The target is a PD-(D/E)XK nuclease family protein from Treponema.

Target sequence: MKRTAMSFPPPSSEPWCTKRWKPAFLDRPCTLPAKYAREVEKLCTAFLSSPLGQKAAEASFRKTEYGFLTLYEGKLVIGQIDLLFEYEDTAYIIDYKTDQKIYPEQHRRQLLIYKAAVENFYKMEGFGQAPGGQQSPKSVKAYIFYLRSKTAVEVV

Starting minibinder: MIEELKKLVEERRKAIKSPGEEAEKFVDKLDDFQNDIINSGSYEILENPEFIKEFKKLEEIKKEQ

Predicted structure:
């Protein structure tokens, strides 16, 4: 079944699993053939050893495979963010790519949609604080992390 | 699905007036609602005009009425 997919990237030919640093977080079992488990571990280690991965490991708040609905340009959009975490005053959106070529501009619209969805999330979630007690991050930044080249690109 | 969304809109109205635990309950319900749609694998409701209109209410509530 296709999603209403203007916001979702096409699925990678390699299912990406972020369970390594939060295995109890995901309810979905990894159904990859054993031959992919080694490669997935290697790619996860690449992210975890990067500066962004270090921030994610220390984050006070983390969501993997964060599913959302949001209004964007008058349309209701459904999507899933690979990794969302907070570090200091910034929320970070991470979209993993296994591509060899680095071409981040083709994903700008996708990440703008993710950013809008996360901003809406904080507007809705932030009500747990007393009036005047702000806990929402001051900024939201969206990155593509190219796992094979270990390269982070801030897109929006 | 629309009836569940209408309930969620009312829960958000309550959550805005009652910070703390009520806000956390709303966020949990919103998360469950979104995941139900995602897991259904059927997204035709997202193009339904009545559903879209009701969802707009959800996002606009924080604009101080």
């Amino acid at each position: 079944m296709k999603r209403t997919a203007m916001s979702f990237p096409p699925p990678s030919s390699e299912p990406w699993c972020t369970k390594r640093w939060k295995p109890a977080f995901l309810d979905r079992p990894c159904t990859l053939p054993a031959k992919y488990a080694r490669e997935v571990e290697k790619l996860c280690t690449a992210f975890l050893s990067s500066p962004l991965g270090q921030k994610a490991a220390e984050a006070s708040f983390r969501k993997t495979e964060y599913g959302f609905l949001t209004l964007y340009e008058g349309k209701l959009v459904i999507g899933q963010i690979d990794l969302l975490f907070e570090y200091e005053d910034t929320a970070y959106i991470i979209d993993y790519k296994t591509d060899q070529k680095i071409y981040p501009e083709q994903h700008r619209r996708q990440l703008l949609i993710y950013k809008a969805a996360v901003e809406n999330f904080y507007k809705m979630e932030g009500f747990g604080q007393a009036p005047g007690g702000q806990q929402s991050p001051k900024s939201v930044k969206a990155y593509i992390f190219y796992l094979r080249s270990k390269t982070a690109v801030e897109v929006v | 699905m629309i009836e569940e969304l209408k309930k969620l809109v009312e829960e958000r109205r309550k959550a805005i007036k009652s910070p703390g635990e009520e806000a956390e309950k709303f966020v949990d319900k919103l998360d469950d609602f979104q995941n139900d749609i995602i897991n259904s694998g059927s997204y035709e409701i997202l193009e339904n005009p009545e559903f879209i209109k009701e969802f707009k209410k959800l996002e606009e509530i924080k604009k101080e009425q």

All structures and binding effects here were computed, and nothing was measured at the bench.

## Mutant 1: position 56

Lys56Leu replaced a lysine in the binder's helix 4 that rested on target Leu71. Predicted affinity fell. The leucine touched the same residue, so added hydrophobicity apparently bought nothing, though the contacts did not explain the loss.

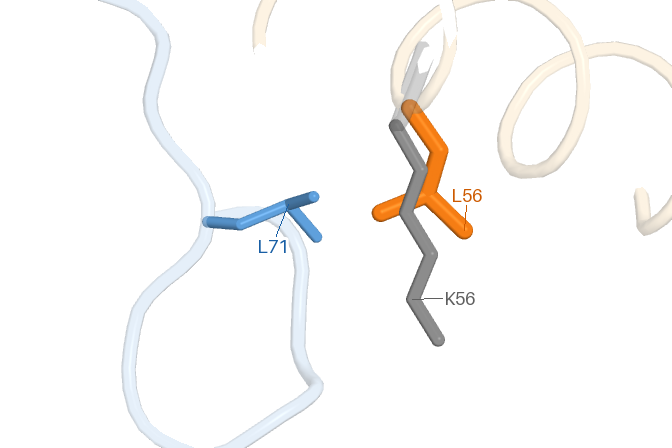
Lys56Leu beside target Leu71, with the old side chain gray, the new one orange and target residues blue. Only one of the repeated predictions is pictured each time, with dashes for its possible hydrogen bonds; the text counts only contacts that most of the models share.

## Mutant 2: helices 3 and 4

Leu46Gly, Phe55Tyr, Glu59Ile and Lys62Arg came together. Leu46 and Phe55 had covered target strand residues including Leu69 and Leu76, Glu59 had hydrogen-bonded to target Thr70, Leu71 and Asn120, and Lys62 had met target Lys123. The mutant was predicted to bind worse. Tyr55 gained a hydrogen bond to Leu69's backbone, probably too little to offset glycine's missing side chain and Glu59's lost bonds.

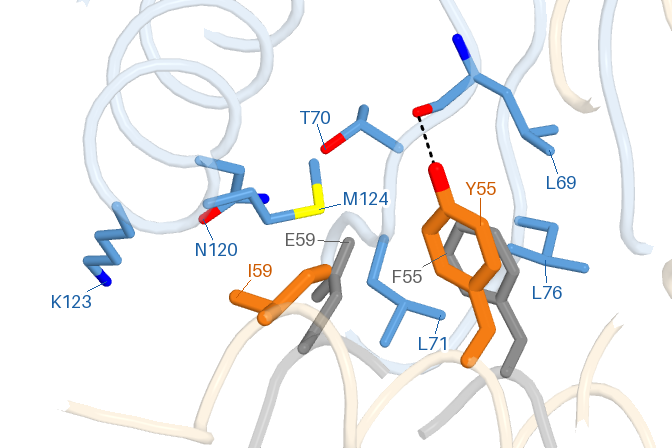
Phe55Tyr and Glu59Ile near target Leu69, Thr70, Leu71 and Asn120.

## Mutant 3: helix 2

Phe26Met, Gln34His, Ile37Val and Ile38Ser altered helix 2, where Phe26 had touched target Met124, Gln34 had bonded to target Leu69's backbone, and the isoleucines lay near target Ile78. The modelled interaction got weaker. His34 bonded to target Gly79 instead, but Met26 disengaged and Ser38 only grazed Ile78, suggesting a loss of hydrophobic cover.

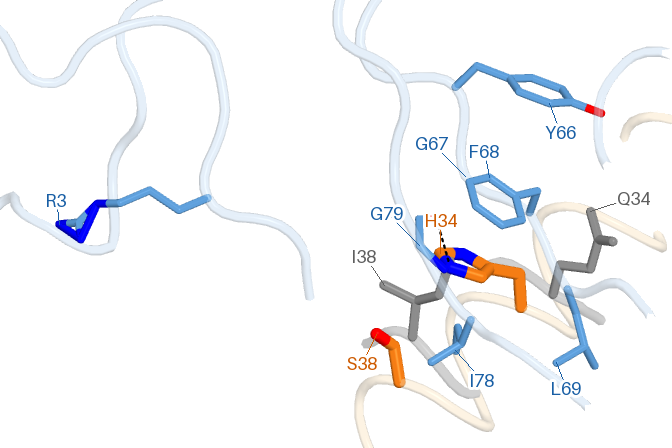
Gln34His and Ile38Ser near target Leu69, Ile78 and Gly79.

## Mutant 4: positions 30, 38 and 62

Leu30Ala, Ile38Leu and Lys62Tyr changed residues that had contacted, respectively, target Met124, Gly67 with Ile78, and Lys123. The result was a predicted loss. Leu38 kept its partners and Tyr62 added Met124, but Ala30 no longer reached the target, a plausible cause.

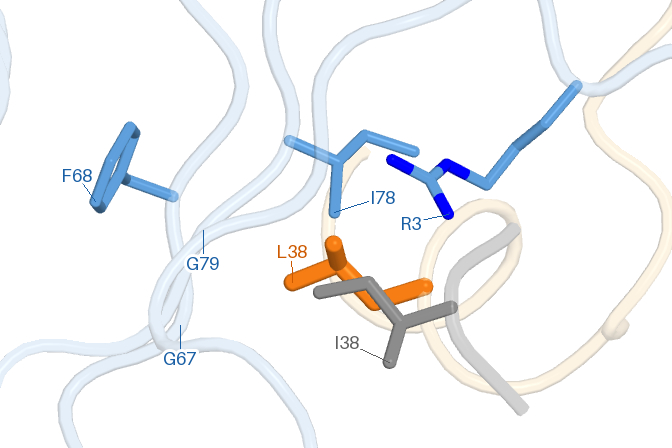
Ile38Leu beside target Gly67 and Ile78.

## Mutant 5: position 23

Ala23Asp put an acid in helix 2, where alanine had brushed Gly128 in a target loop. It was predicted to diminish binding. Asp23 only skimmed target Phe127 and Gln129, and binder Leu30 left Met124. The carboxylate probably lacked a partner to compensate for its charge.

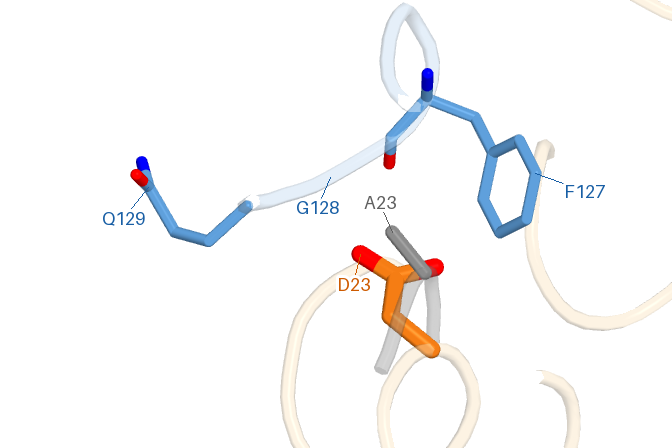
Ala23Asp near target Phe127, Gly128 and Gln129.

## Mutant 6: position 23

Ala23Trp placed an indole at the same spot near target Gly128. Predicted affinity rose, making this the incumbent. The pose shifted, and Trp23 lay against target Glu125 and hydrogen-bonded to its backbone. Its reach and broad face apparently outweighed contacts lost by binder Phe26 and Gln34.

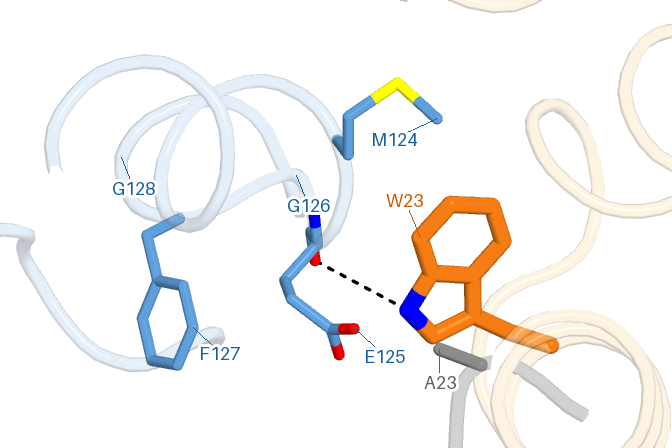
Ala23Trp beside target Glu125 and Gly128.

## Mutant 7: positions 38, 47, 55 and 58

Ile38Ala, Glu47Ile, Phe55Leu and Leu58Asn spanned three helices. Ile38 and Phe55 had covered the target's strands, Glu47 had engaged target Arg3 and Thr4, and Leu58 had touched target Met124. A large predicted loss followed. No reliable pose emerged, perhaps because three hydrophobic contacts were reduced at once.

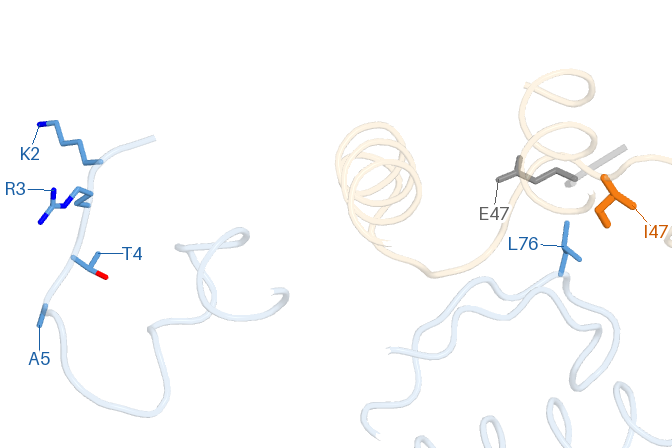
Glu47Ile near target Arg3 and Thr4.

## Mutant 8: positions 23, 47 and 52

Trp23Asn, Glu47Asn and Ile52His replaced residues that had met target Glu125, Arg3 with Thr4, and Leu76, respectively. The modelled interaction got much weaker. All three newcomers hydrogen-bonded to target backbone, Asn23 still to Glu125, which hinted that such bonds could not replace nonpolar bulk.

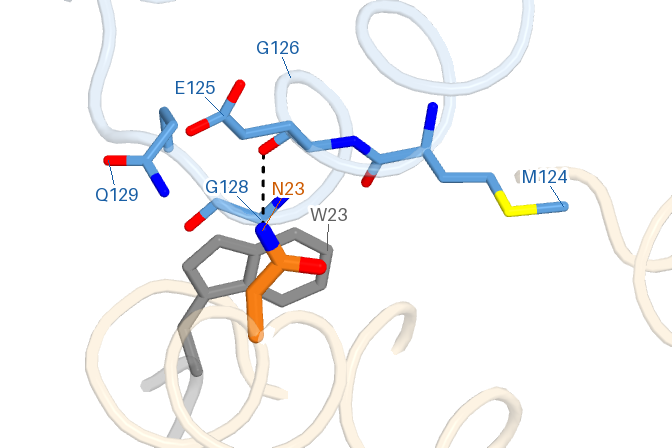
Trp23Asn near target Glu125 and Gly128.

## Mutant 9: positions 5, 19 and 54

Leu5Gln, Pro19Gly and Glu54Leu involved residues with no consistent target contact. Predicted affinity fell sharply, and the model could not place the binder with confidence. Contacts offered no explanation, though glycine in the loop or glutamine in helix 1 may have loosened the fold.

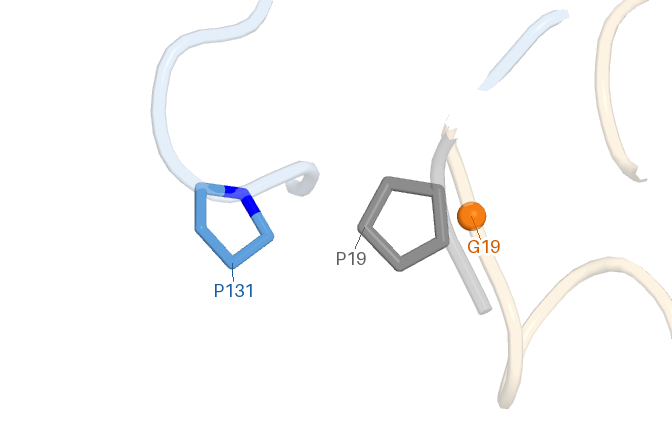
Pro19Gly near target Pro131, with the mutant overlaid on the incumbent's pose.

## Mutant 10: position 31

Asp31Glu lengthened a helix 2 acid that had no stable target partner. This mutant was predicted to bind worse. In this pose Glu31 came close to target Glu125, and the like charges presumably repelled.

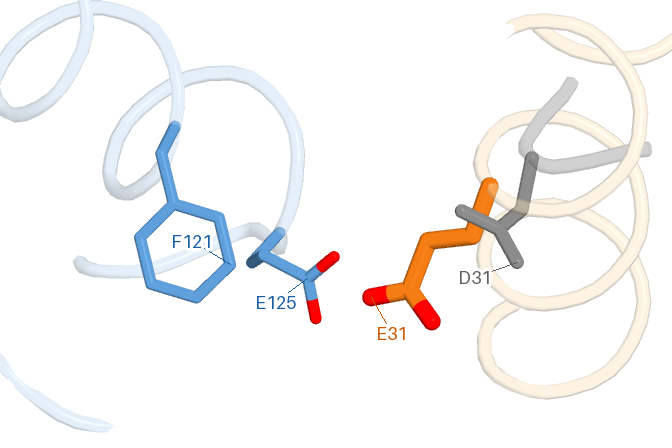
Asp31Glu near target Phe121 and Glu125.

## Mutant 11: positions 31, 34, 62 and 64

Asp31Glu returned with Gln34Ala, Lys62Arg and Glu64Asn. Gln34 had grazed target Leu69 and Lys62 target Gln129, while Asp31 and Glu64 had no lasting contacts. The combination was predicted to boost binding and became the incumbent. In a shifted pose, Glu31 formed a salt bridge with target Lys63, Ala34 settled on target Gly67 and Phe68, and Arg62 met target Asn120, Lys123 and Met124. Asn64 stayed free. The glutamate's value seemingly depended on which charge the pose put beside it.

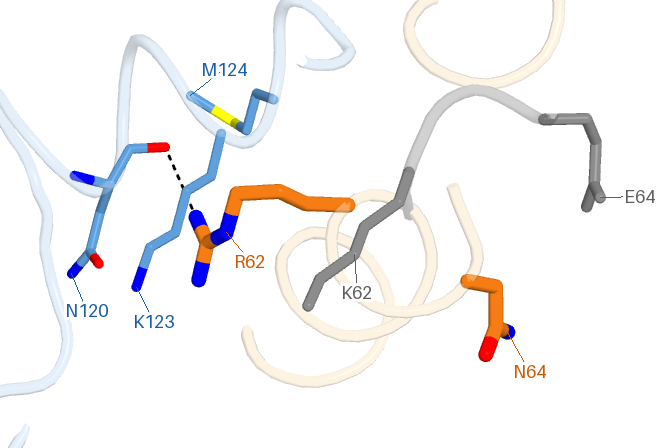
Lys62Arg and Glu64Asn with target Asn120, Lys123 and Met124, the old binder overlaid on the new pose.

## Mutant 12: the C-terminal end

Phe55Leu, Glu59Lys and Gln65Arg came next. Phe55 had spanned target Leu69, Thr70, Leu71 and Leu76, Glu59 had touched Leu71, and terminal Gln65 was free. The mutant was predicted to bind far worse. The pose moved and Leu55 kept only Leu69 and Leu76, so the smaller side chain may have contributed, as may the added positive charge.

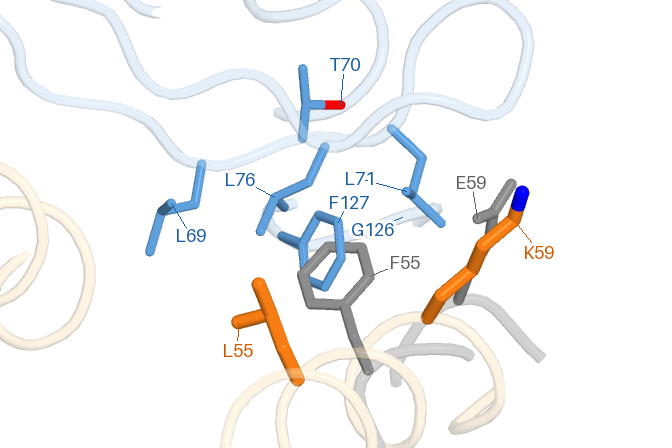
Phe55Leu and Glu59Lys near target Leu69, Leu71 and Leu76.

## Mutant 13: positions 26, 28 and 46

Phe26Tyr, Asp28Ser and Leu46Gln replaced, in turn, a contact with target Met124, a salt bridge to target Lys63, and packing on target Leu76 and Ile78. The modelled interaction got stronger, and all three were carried forward. Tyr26 hydrogen-bonded to target Glu125 and Gln46 to Ile78's backbone, while Ser28 was unengaged. A pose shift also brought binder Ile16 and Gly20 against the target's 129–131 loop, plausibly adding to the gain.

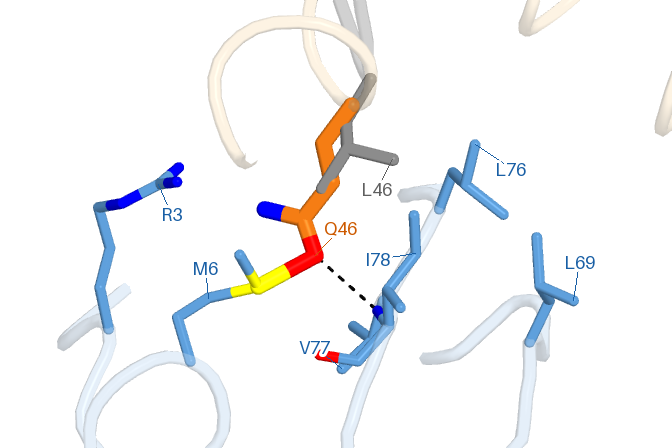
Leu46Gln beside target Leu76 and Ile78.

## Mutant 14: positions 24, 34, 38 and 43

Glu24Tyr, Ala34Gln, Ile38Leu and Tyr43Asp altered residues facing target Gln129, residues 67–69, residues 78–80 and Met6, respectively. Predicted affinity dropped steeply. Gln34 added backbone hydrogen bonds, but Tyr24 lost the bond to Gln129, Asp43 disengaged, and binder Trp23 lost its bond to target Gly126. A looser hold on the loop may have been responsible.

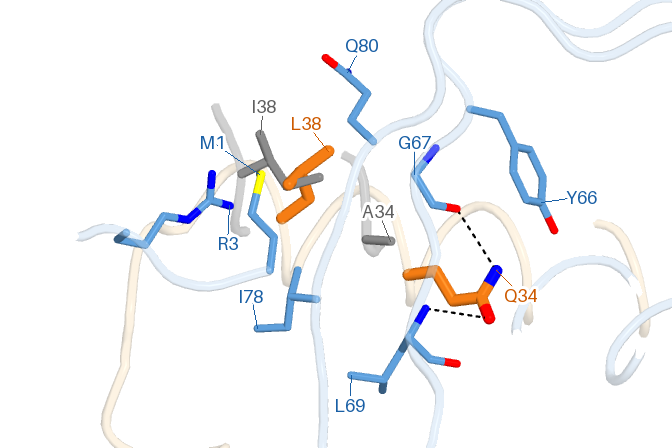
Ile38Leu and Ala34Gln near target Gly67, Leu69, Ile78 and Gln80.

## Mutant 15: positions 12, 23, 33 and 62

Arg12Tyr, Trp23Gln, Phe33Met and Arg62Tyr were combined. Both arginines had formed salt bridges with target Glu125, Trp23 had stretched from there to target Pro131, and Phe33 had touched target Leu69. The set was predicted to diminish binding. Both bridges vanished, Gln23 kept only Glu125, and the shifted pose put binder Glu24 beside that acid, all likely costs.

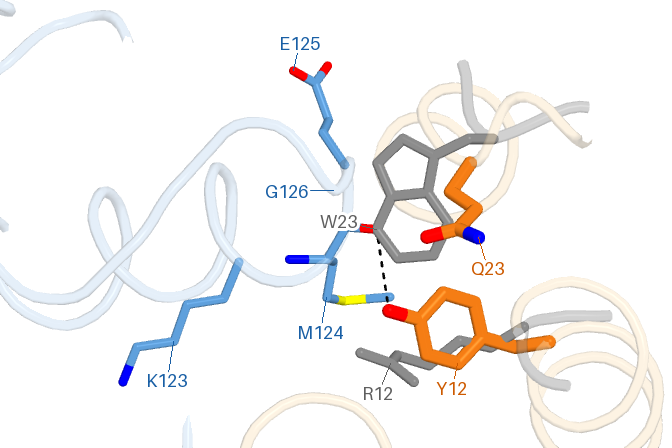
Trp23Gln and Arg12Tyr near target Met124 and Glu125, the old binder overlaid on the new pose.

## Mutant 16: position 46

Gln46Leu restored the original helix 3 residue in place of the glutamine bonded to target Ile78's backbone. The modelled interaction weakened. Leucine touched target Ala5, Leu76 and Ile78 but could not make that bond, and distant loop contacts slipped. The amide probably helped hold the binder in register.

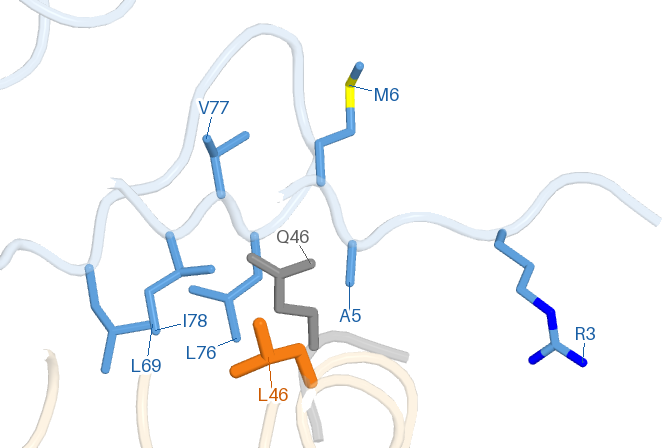
Gln46Leu near target Ala5, Leu76 and Ile78.

## Mutant 17: positions 23, 26 and 62

Trp23Ala, Tyr26Phe and Arg62Lys reverted three residues that all contacted target Glu125. The predicted loss was large. The binder adopted a different pose, with Ala23 free, Phe26 on target Leu76 and Lys62 on target Phe127, suggesting that the trio had jointly anchored it.

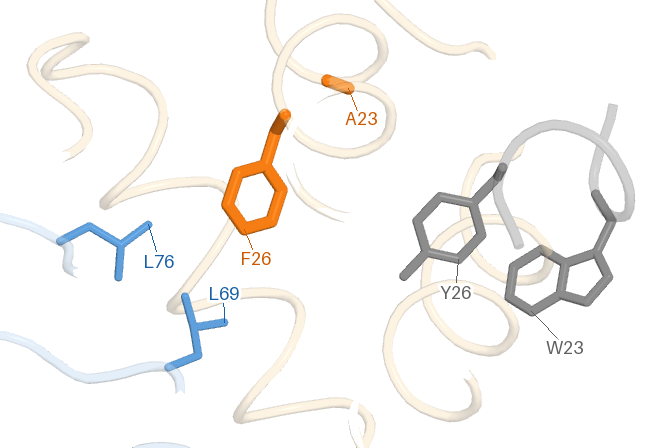
Trp23Ala and Tyr26Phe with target Leu69 and Leu76, the old binder overlaid on the new pose.

## Mutant 18: positions 23, 39 and 46

Trp23Met, Asn39Ser and Gln46Asn changed the indole on the target's loop, a residue grazing target Arg20 and Gln80, and the amide bonded to target Ile78. Predicted affinity fell. Met23 and Ser39 made no lasting contact, and Asn46 touched target Leu76 without the bond, presumably being too short.

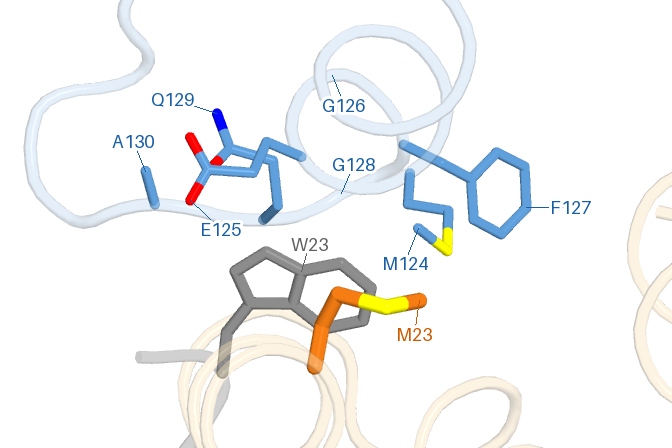
Trp23Met beside target residues Met124 to Ala130.

## Mutant 19: position 26

Tyr26Lys exchanged the helix 2 tyrosine hydrogen-bonded to target Glu125 for a base. It was predicted to bind much worse, with no dependable pose. A complementary charge was apparently no substitute for the ring, which may have supported the helix packing or positioned the hydroxyl.

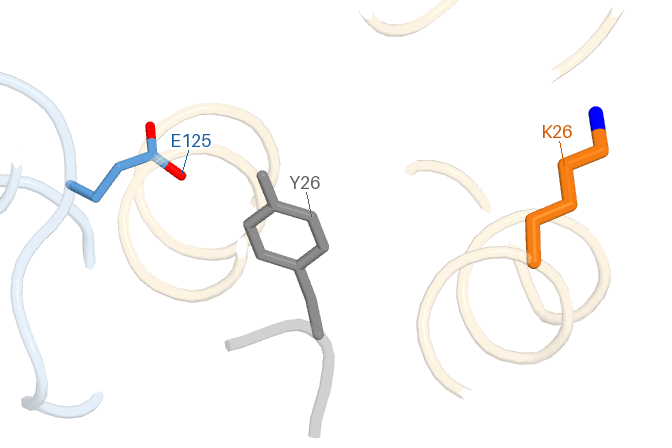
Tyr26Lys near target Glu125, with the mutant overlaid on the incumbent's pose.

## What the target wants

The best design was mutant 13, carrying Ala23Trp, Phe26Tyr, Asp28Ser, Asp31Glu, Gln34Ala, Leu46Gln, Lys62Arg and Glu64Asn. It was predicted to bind far better than the start, with a confidently modelled interface.

Final minibinder: MIEELKKLVEERRKAIKSPGEEWEKYVSKLEDFANDIINSGSYEIQENPEFIKEFKKLEEIRKNQ

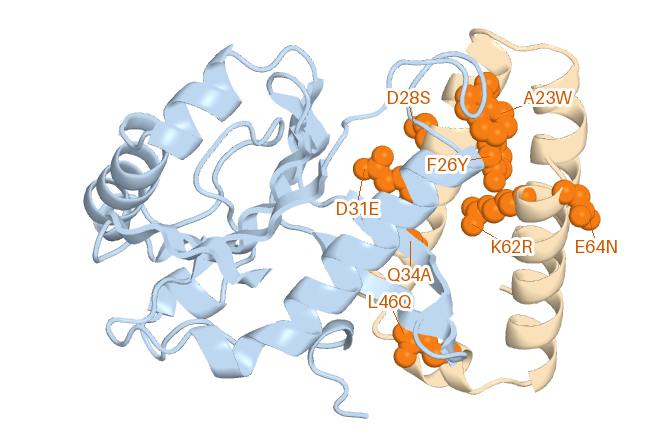
The final complex, with the target pale blue, the binder pale orange and the changed side chains as orange spheres.

The predictions favored a binder holding two regions. Around target Glu125 and the loop that follows, they favored tryptophan at binder position 23, tyrosine at 26, and arginines at 12 and 62. Along the target's strands, they favored hydrophobic cover of Leu69, Leu71, Leu76 and Ile78 by binder residues such as Ile38, Ile52 and Phe55, with Gln46 reaching the backbone, a small residue at 34, and Glu31 paired with target Lys63. Single mutations supported positions 23, 26 and 46 and the retention of Lys56; the rest was inferred from combinations and contacts.

The predictions disfavored acids crowding target Glu125, smaller residues at binder position 23, lysine at 26 and thinning the hydrophobic cover, and they urged caution even with residues that make no contact.